# Designing a minibinder against a DUF6415 family protein

How does one protein grip a helical surface where small, oily side chains lie among polar and charged ones? Burying the nonpolar groups can help, but a polar group taken away from water needs a new partner in exchange. That is the problem posed by this site on a DUF6415 family natural product biosynthesis protein from Streptomyces albidoflavus. The structures and binding effects described here may be plausible, but all are computed and none is measured.

The target sequence: MPTTETIEDLIEEGLRQGPVPSYVRVGQLNQAIRTEVARAIPLVTARAEHLPDTQRAEISAAIAAAERTLAGGLGDGLVSAVAHVQLLARHARTLRSYEPDAT

The starting minibinder, 87 residues long: SDDDEESDADFRRFLRENKPSPAQRRLIKKFVKKVQRKARKVDSKKKRKRARKALREFLRIAASADDPEMVADFIRLFGGELNRILQ

The binder presents its third and fourth helices, and the loop between them, to a target helix that includes V79, A83, L87 and R90. Each round alters the best design so far, called the reference, and is judged against it.

## The two contact helices

What happens with R60F, in the binder's third helix? It underperforms the reference in silico by a wide margin. R60 only grazes the target's L74, G75 and S80, and the phenylalanine makes no lasting contact. So little is lost that the contacts cannot explain the result, though an exposed position may suit a charged side chain better than an oily ring.

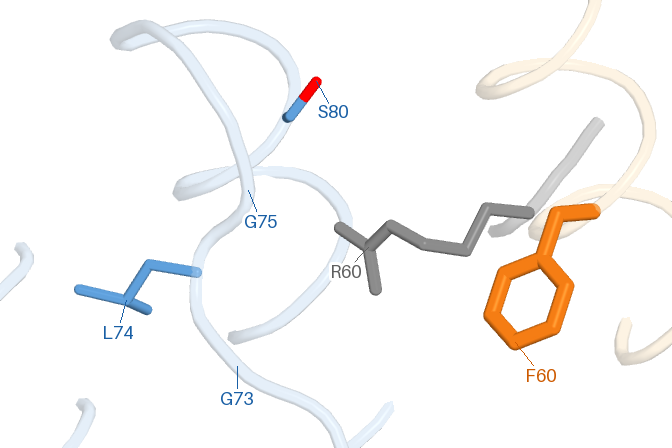
R60F near the target's G73, L74, G75 and S80, with the old side chain in gray, the new one in orange and target residues in blue. The close-ups each come from a single predicted structure, whose polar contacts are dashed; only those that persist from model to model count as bonds in the text.

How does the pair S64H and L77I fare, one change in each helix? It runs about level with the reference in silico and is not kept. H64 holds serine's contact with the target's L87 and also reaches R68. Binder L77 rests on the target's V79, V82 and A83, whereas isoleucine meets only V79. A gain might offset a loss, or neither change may matter much.

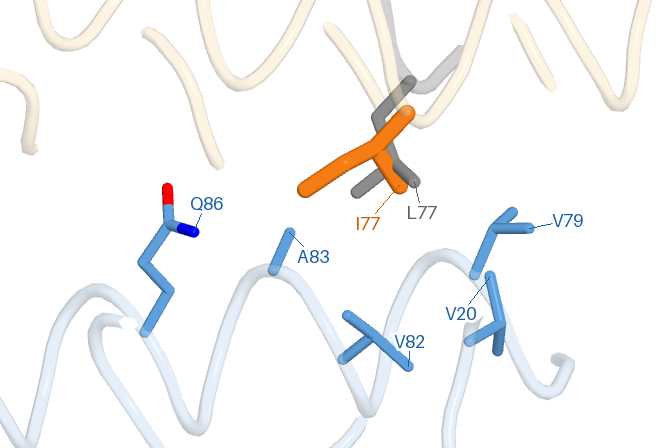
L77I with the target's V20, V79, V82, A83 and Q86.

What about A65R, in the connecting loop? In silico it underperforms badly. The alanine has no steady target contact, yet with arginine the binder can no longer be placed with confidence. Perhaps a long, charged side chain disturbs the loop, but there is no reliable structure to check.

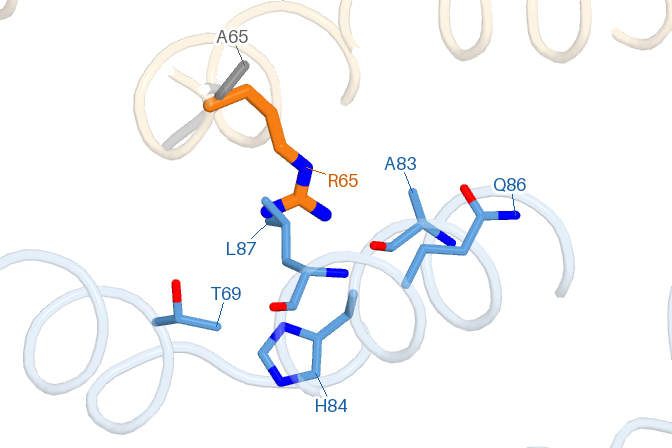
A65R, with the variant laid onto the earlier design's pose, beside the target's T69, A83, H84, Q86 and L87.

Where do I61H and L77R together leave the design? They underperform the reference in silico. I61 packs against the target's A83; histidine adds S80, H84 and L87, with a hydrogen bond to the S80 backbone. Binder R60 and D73 also gain hydrogen bonds, to the target's G73 backbone and Q17. R77, however, retains only V82 of the target's nonpolar patch. A charge there may be costly, though the two changes cannot be separated. Extra contacts evidently do not guarantee a better prediction.

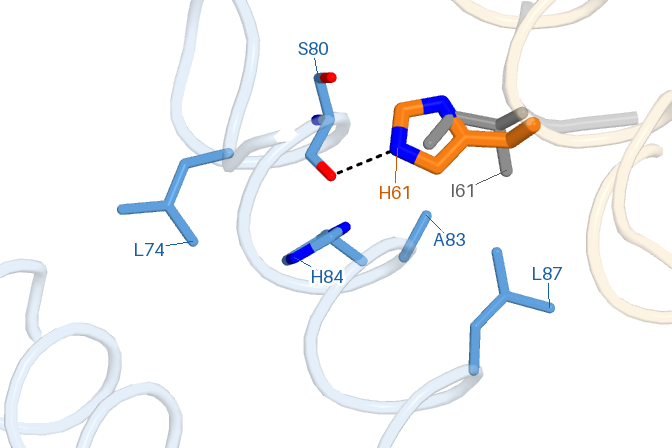
I61H with the target's L74, S80, A83, H84 and L87.

What does L77T do on its own? This variant underperforms heavily in silico. Threonine still touches the target's V82 and forms a hydrogen bond with Q86, but lets go of V79 and A83. The likely lesson is that a small polar side chain cannot replace leucine's cover of this oily surface.

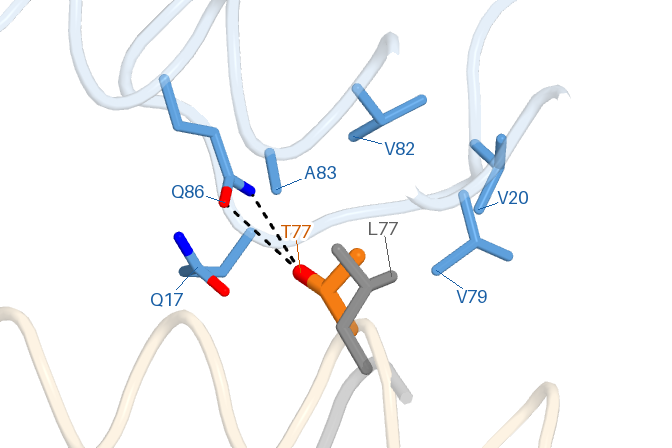
L77T with the target's Q17, V20, V79, V82, A83 and Q86.

Does M70L, in the fourth helix, make a difference? In silico it roughly matches the reference, so methionine stays. M70 lies against the target's L87 and R90, while the shorter leucine reaches only R90. Arginine's hydrocarbon stem can offer a packing surface, and either side chain seems adequate beside it.

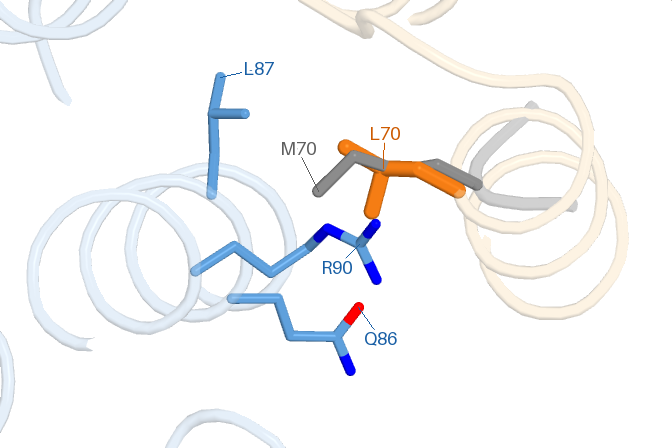
M70L with the target's Q86, L87 and R90.

And F74L, one turn along that helix? It underperforms in silico. The binder's F74 spans the target's A83 and L87, but leucine touches A83 alone. Binder E57 also loses its hydrogen bond to the target's S80, which I61 now packs against. The broad ring probably fills this space better and helps keep the neighboring helix seated.

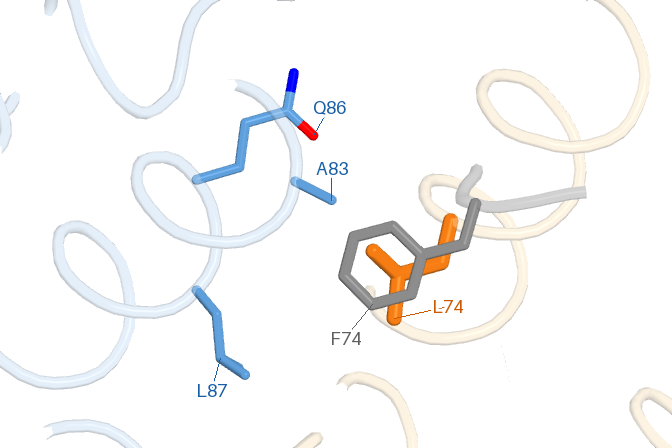
Binder change F74L with the target's A83, Q86 and L87.

## The second helix

What comes of K38Q? The design neither outperforms nor underperforms in silico, and the change is dropped. Neither lysine nor glutamine makes steady contact with the target, so removing this charge appears to matter little.

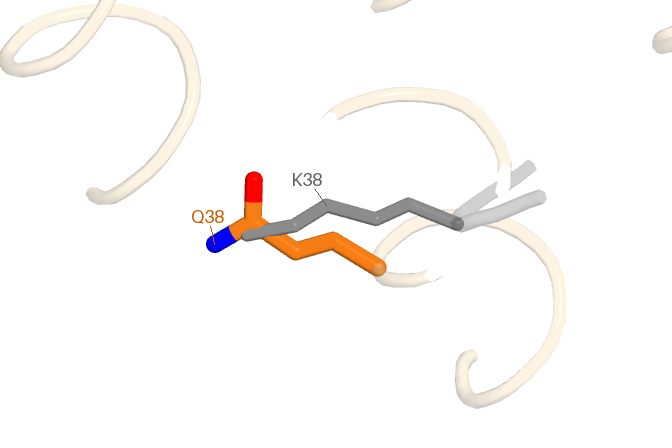
K38Q, with no target residue close enough to be drawn.

## The connecting loop and its flanking helices

How does the loop respond to D66Q? The variant outperforms the reference in silico and takes its place. The aspartate merely brushes the target's A65 and R90, whereas glutamine forms a hydrogen bond with H91. Its extra carbon plausibly supplies the reach, and its amide can either donate or accept a hydrogen bond. Q66 is carried forward.

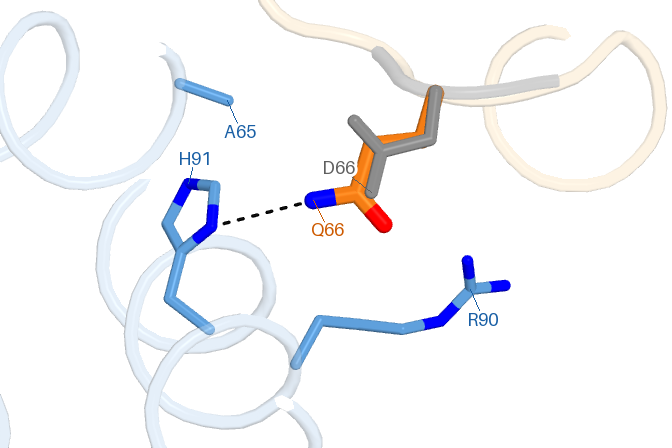
D66Q with the target's A65, R90 and H91.

What if that position changes again, through Q66H? Histidine underperforms glutamine in silico. It packs against the target's H91, but the hydrogen bond is gone. Of the three residues tried here, the favored one makes that bond, which suggests that a flexible, well-placed amide matters more than simple proximity.

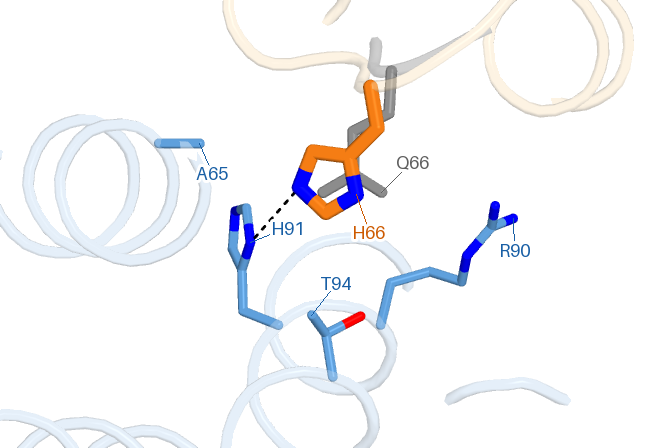
Q66H with the target's A65, R90, H91 and T94.

What is the effect of L77Y, back in the fourth helix? It underperforms by a large margin in silico. Tyrosine meets the target's V82 and A83 but misses V79, and binder I61 loses a contact with the target's L87. The bulky ring may shift the helices. Taken with threonine, arginine and isoleucine, it points to a preference for a medium-sized aliphatic side chain.

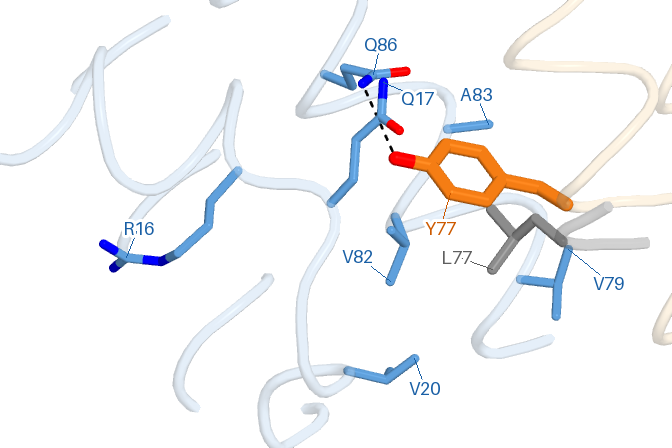
L77Y with the target's R16, Q17, V20, V79, V82, A83 and Q86.

How much does E57D matter, in the third helix? A great deal: the variant severely underperforms in silico. In this reference, E57 packs against the target's D76 and forms hydrogen bonds with the D76 backbone and with S80. Aspartate has the same charge but is one carbon shorter, and hardly reaches either partner. Length seems to be essential.

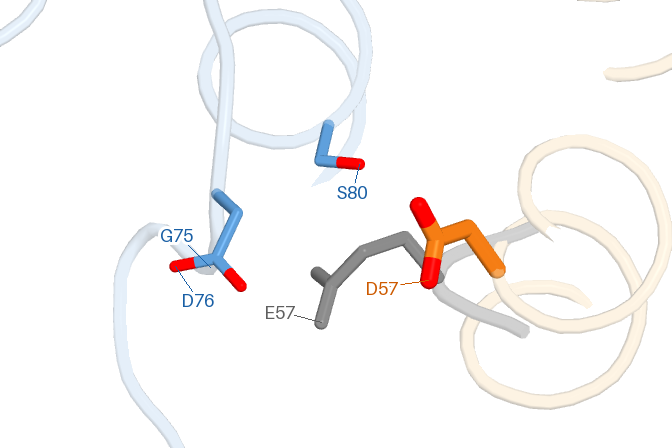
E57D with the target's G75, D76 and S80.

And the neutral alternative, E57N? It too underperforms sharply in silico. Asparagine only skims the target's S80, and the losses spread: binder I61 leaves the target's H84, F78 leaves S80, and Q66 no longer bonds to H91. Both short side chains fare poorly, charged or not, so glutamate's reach may help position the whole binder.

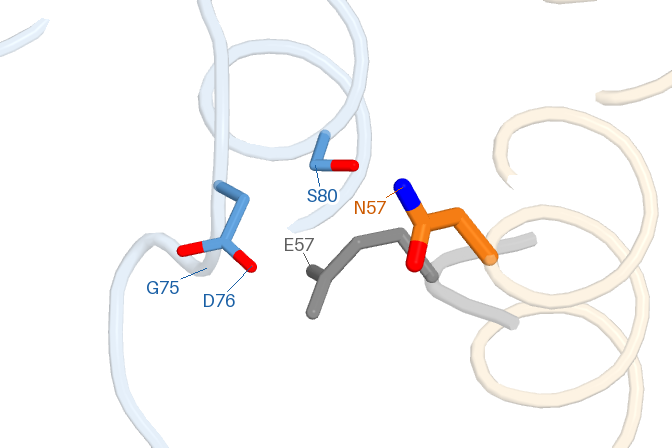
E57N with the target's G75, D76 and S80.

What follows from D67S, in the loop? In silico, the design underperforms the reference by a long way. D67 forms a salt bridge with the target's R90, and the serine variant has no trustworthy bound arrangement. Serine cannot supply the negative charge, so that pairing is probably an anchor, although the aspartate could also help shape the loop.

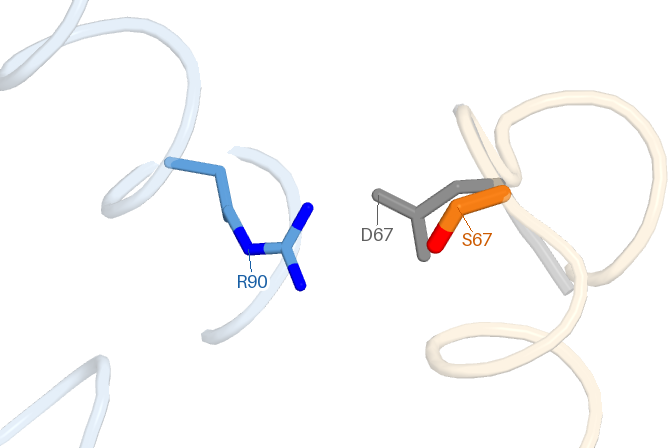
D67S, with the variant laid onto the earlier design's pose, beside the target's R90.

How is A65H received in the same loop? It strongly underperforms in silico. Binder A65 has only a glancing contact with the target's L87, and with histidine the placement of the binder becomes uncertain, as it does with arginine. The contacts offer little explanation, but the loop may not accommodate a large side chain here.

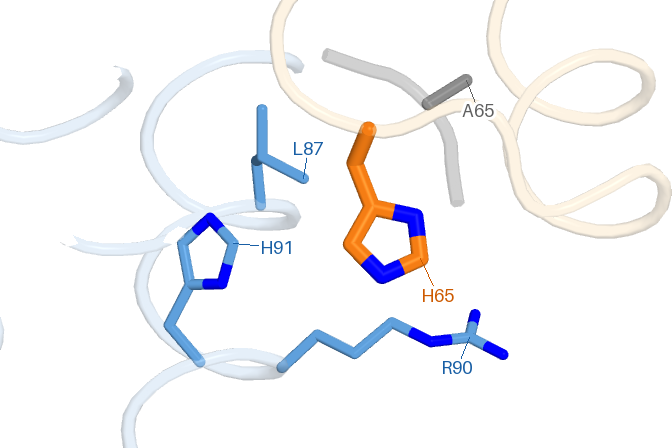
Binder change A65H with the target's L87, R90 and H91.

What do I61V and D73N achieve together? The pair outperforms the reference in silico, and both changes are carried forward. In the outgoing reference, I61 touches the target's A83, H84 and L87; the smaller valine touches only A83. N73 keeps aspartate's packing against the target's Q17 and adds a hydrogen bond to Q86. An easier fit or the new bond could be responsible, and this round alone cannot say which.

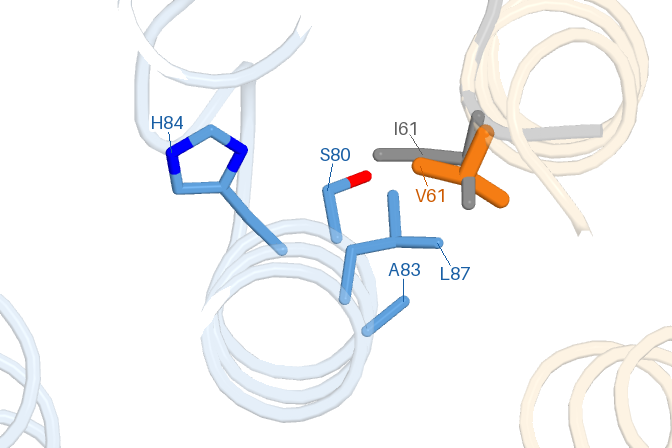
I61V with the target's S80, A83, H84 and L87.

Where does A65P take the loop? The variant underperforms the new reference in silico. Proline makes no steady target contact, and although binder M70 gains contact with the target's Q86, binder Q66 loses its hydrogen bond to H91. Proline restricts the backbone and may turn its neighbor away. All three replacements for alanine are consistent with a position that matters through loop shape.

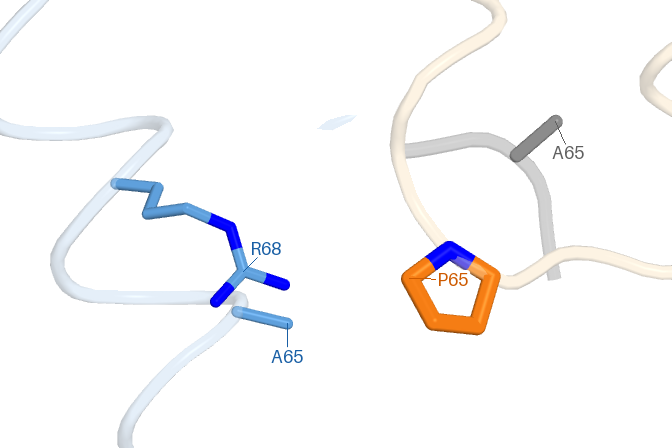
Binder change A65P, with the old binder laid onto the new pose, beside the target's A65 and R68.

## The polar edges of the site

What results from combining E57P and R60L? In silico they underperform the reference drastically. E57 hydrogen-bonds to the target's S80, despite lying near the like charge of D76. Proline scarcely touches S80 and may distort the helix. L60 gives up arginine's faint contacts around the target's G73 to G75, and binder F78 loses S80. Other single changes at both positions are damaging, so either could contribute.

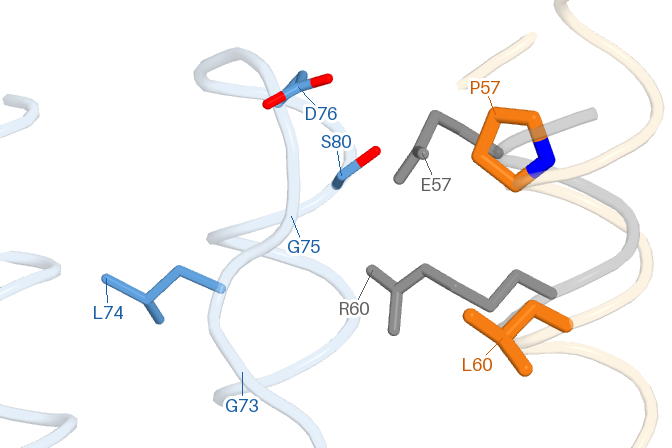
E57P and R60L with the target's G73, L74, G75, D76 and S80.

What does N73D reveal, restoring the original aspartate? It performs about the same as the reference in silico, and N73 stays. The hydrogen bond to the target's Q86 disappears, packing against Q17 remains, and binder L77 regains contact with the target's V79. Since this variant still carries V61, the paired improvement probably owes more to I61V than to the new hydrogen bond.

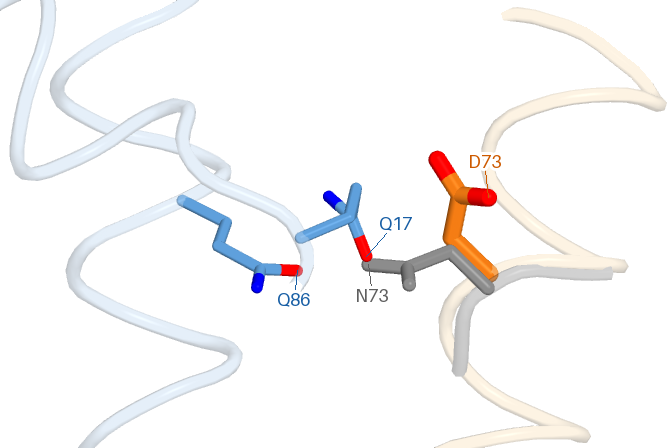
N73D with the target's Q17 and Q86.

## The complex as a whole

The best design carries I61V, D66Q and D73N. It outperforms the starting binder in silico, and its interface is predicted with confidence.

Its sequence: SDDDEESDADFRRFLRENKPSPAQRRLIKKFVKKVQRKARKVDSKKKRKRARKALREFLRVAASAQDPEMVANFIRLFGGELNRILQ

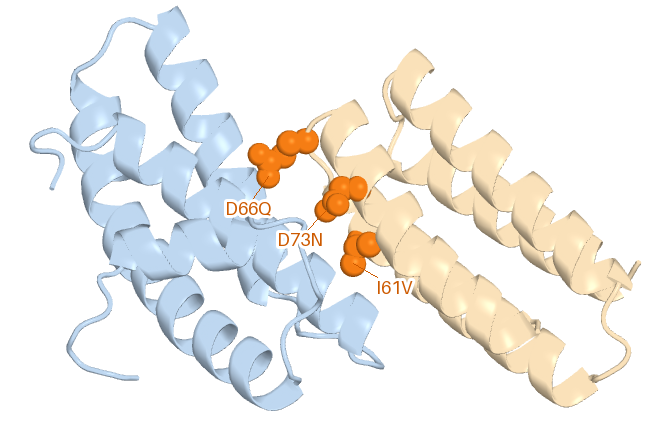
The whole final complex, with the target in pale blue, the binder in pale orange and the side chains that differ from the start as orange spheres.

So what does this target want from a binder? The predictions favor a nonpolar center, with the ring of binder F74 across the target's A83 and L87 and a compact valine at 61. Methionine or leucine serves at 70, beside the target's R90. Position 77 favors leucine, and perhaps tolerates isoleucine, even though L77 makes no steady contact in the final model.

Around that center, the predictions favor polar side chains with the right reach: glutamate at 57 for the target's S80, glutamine at 66 for H91 and aspartate at 67 for R90. Either asparagine or aspartate suits 73. They also favor keeping A65 and R60, although these hardly touch the target. The changes they weigh against are shortening 57, removing the charge at 67, shrinking 74, making 60 oily, putting a bulky residue or proline at 65, and placing a polar or aromatic side chain at 77.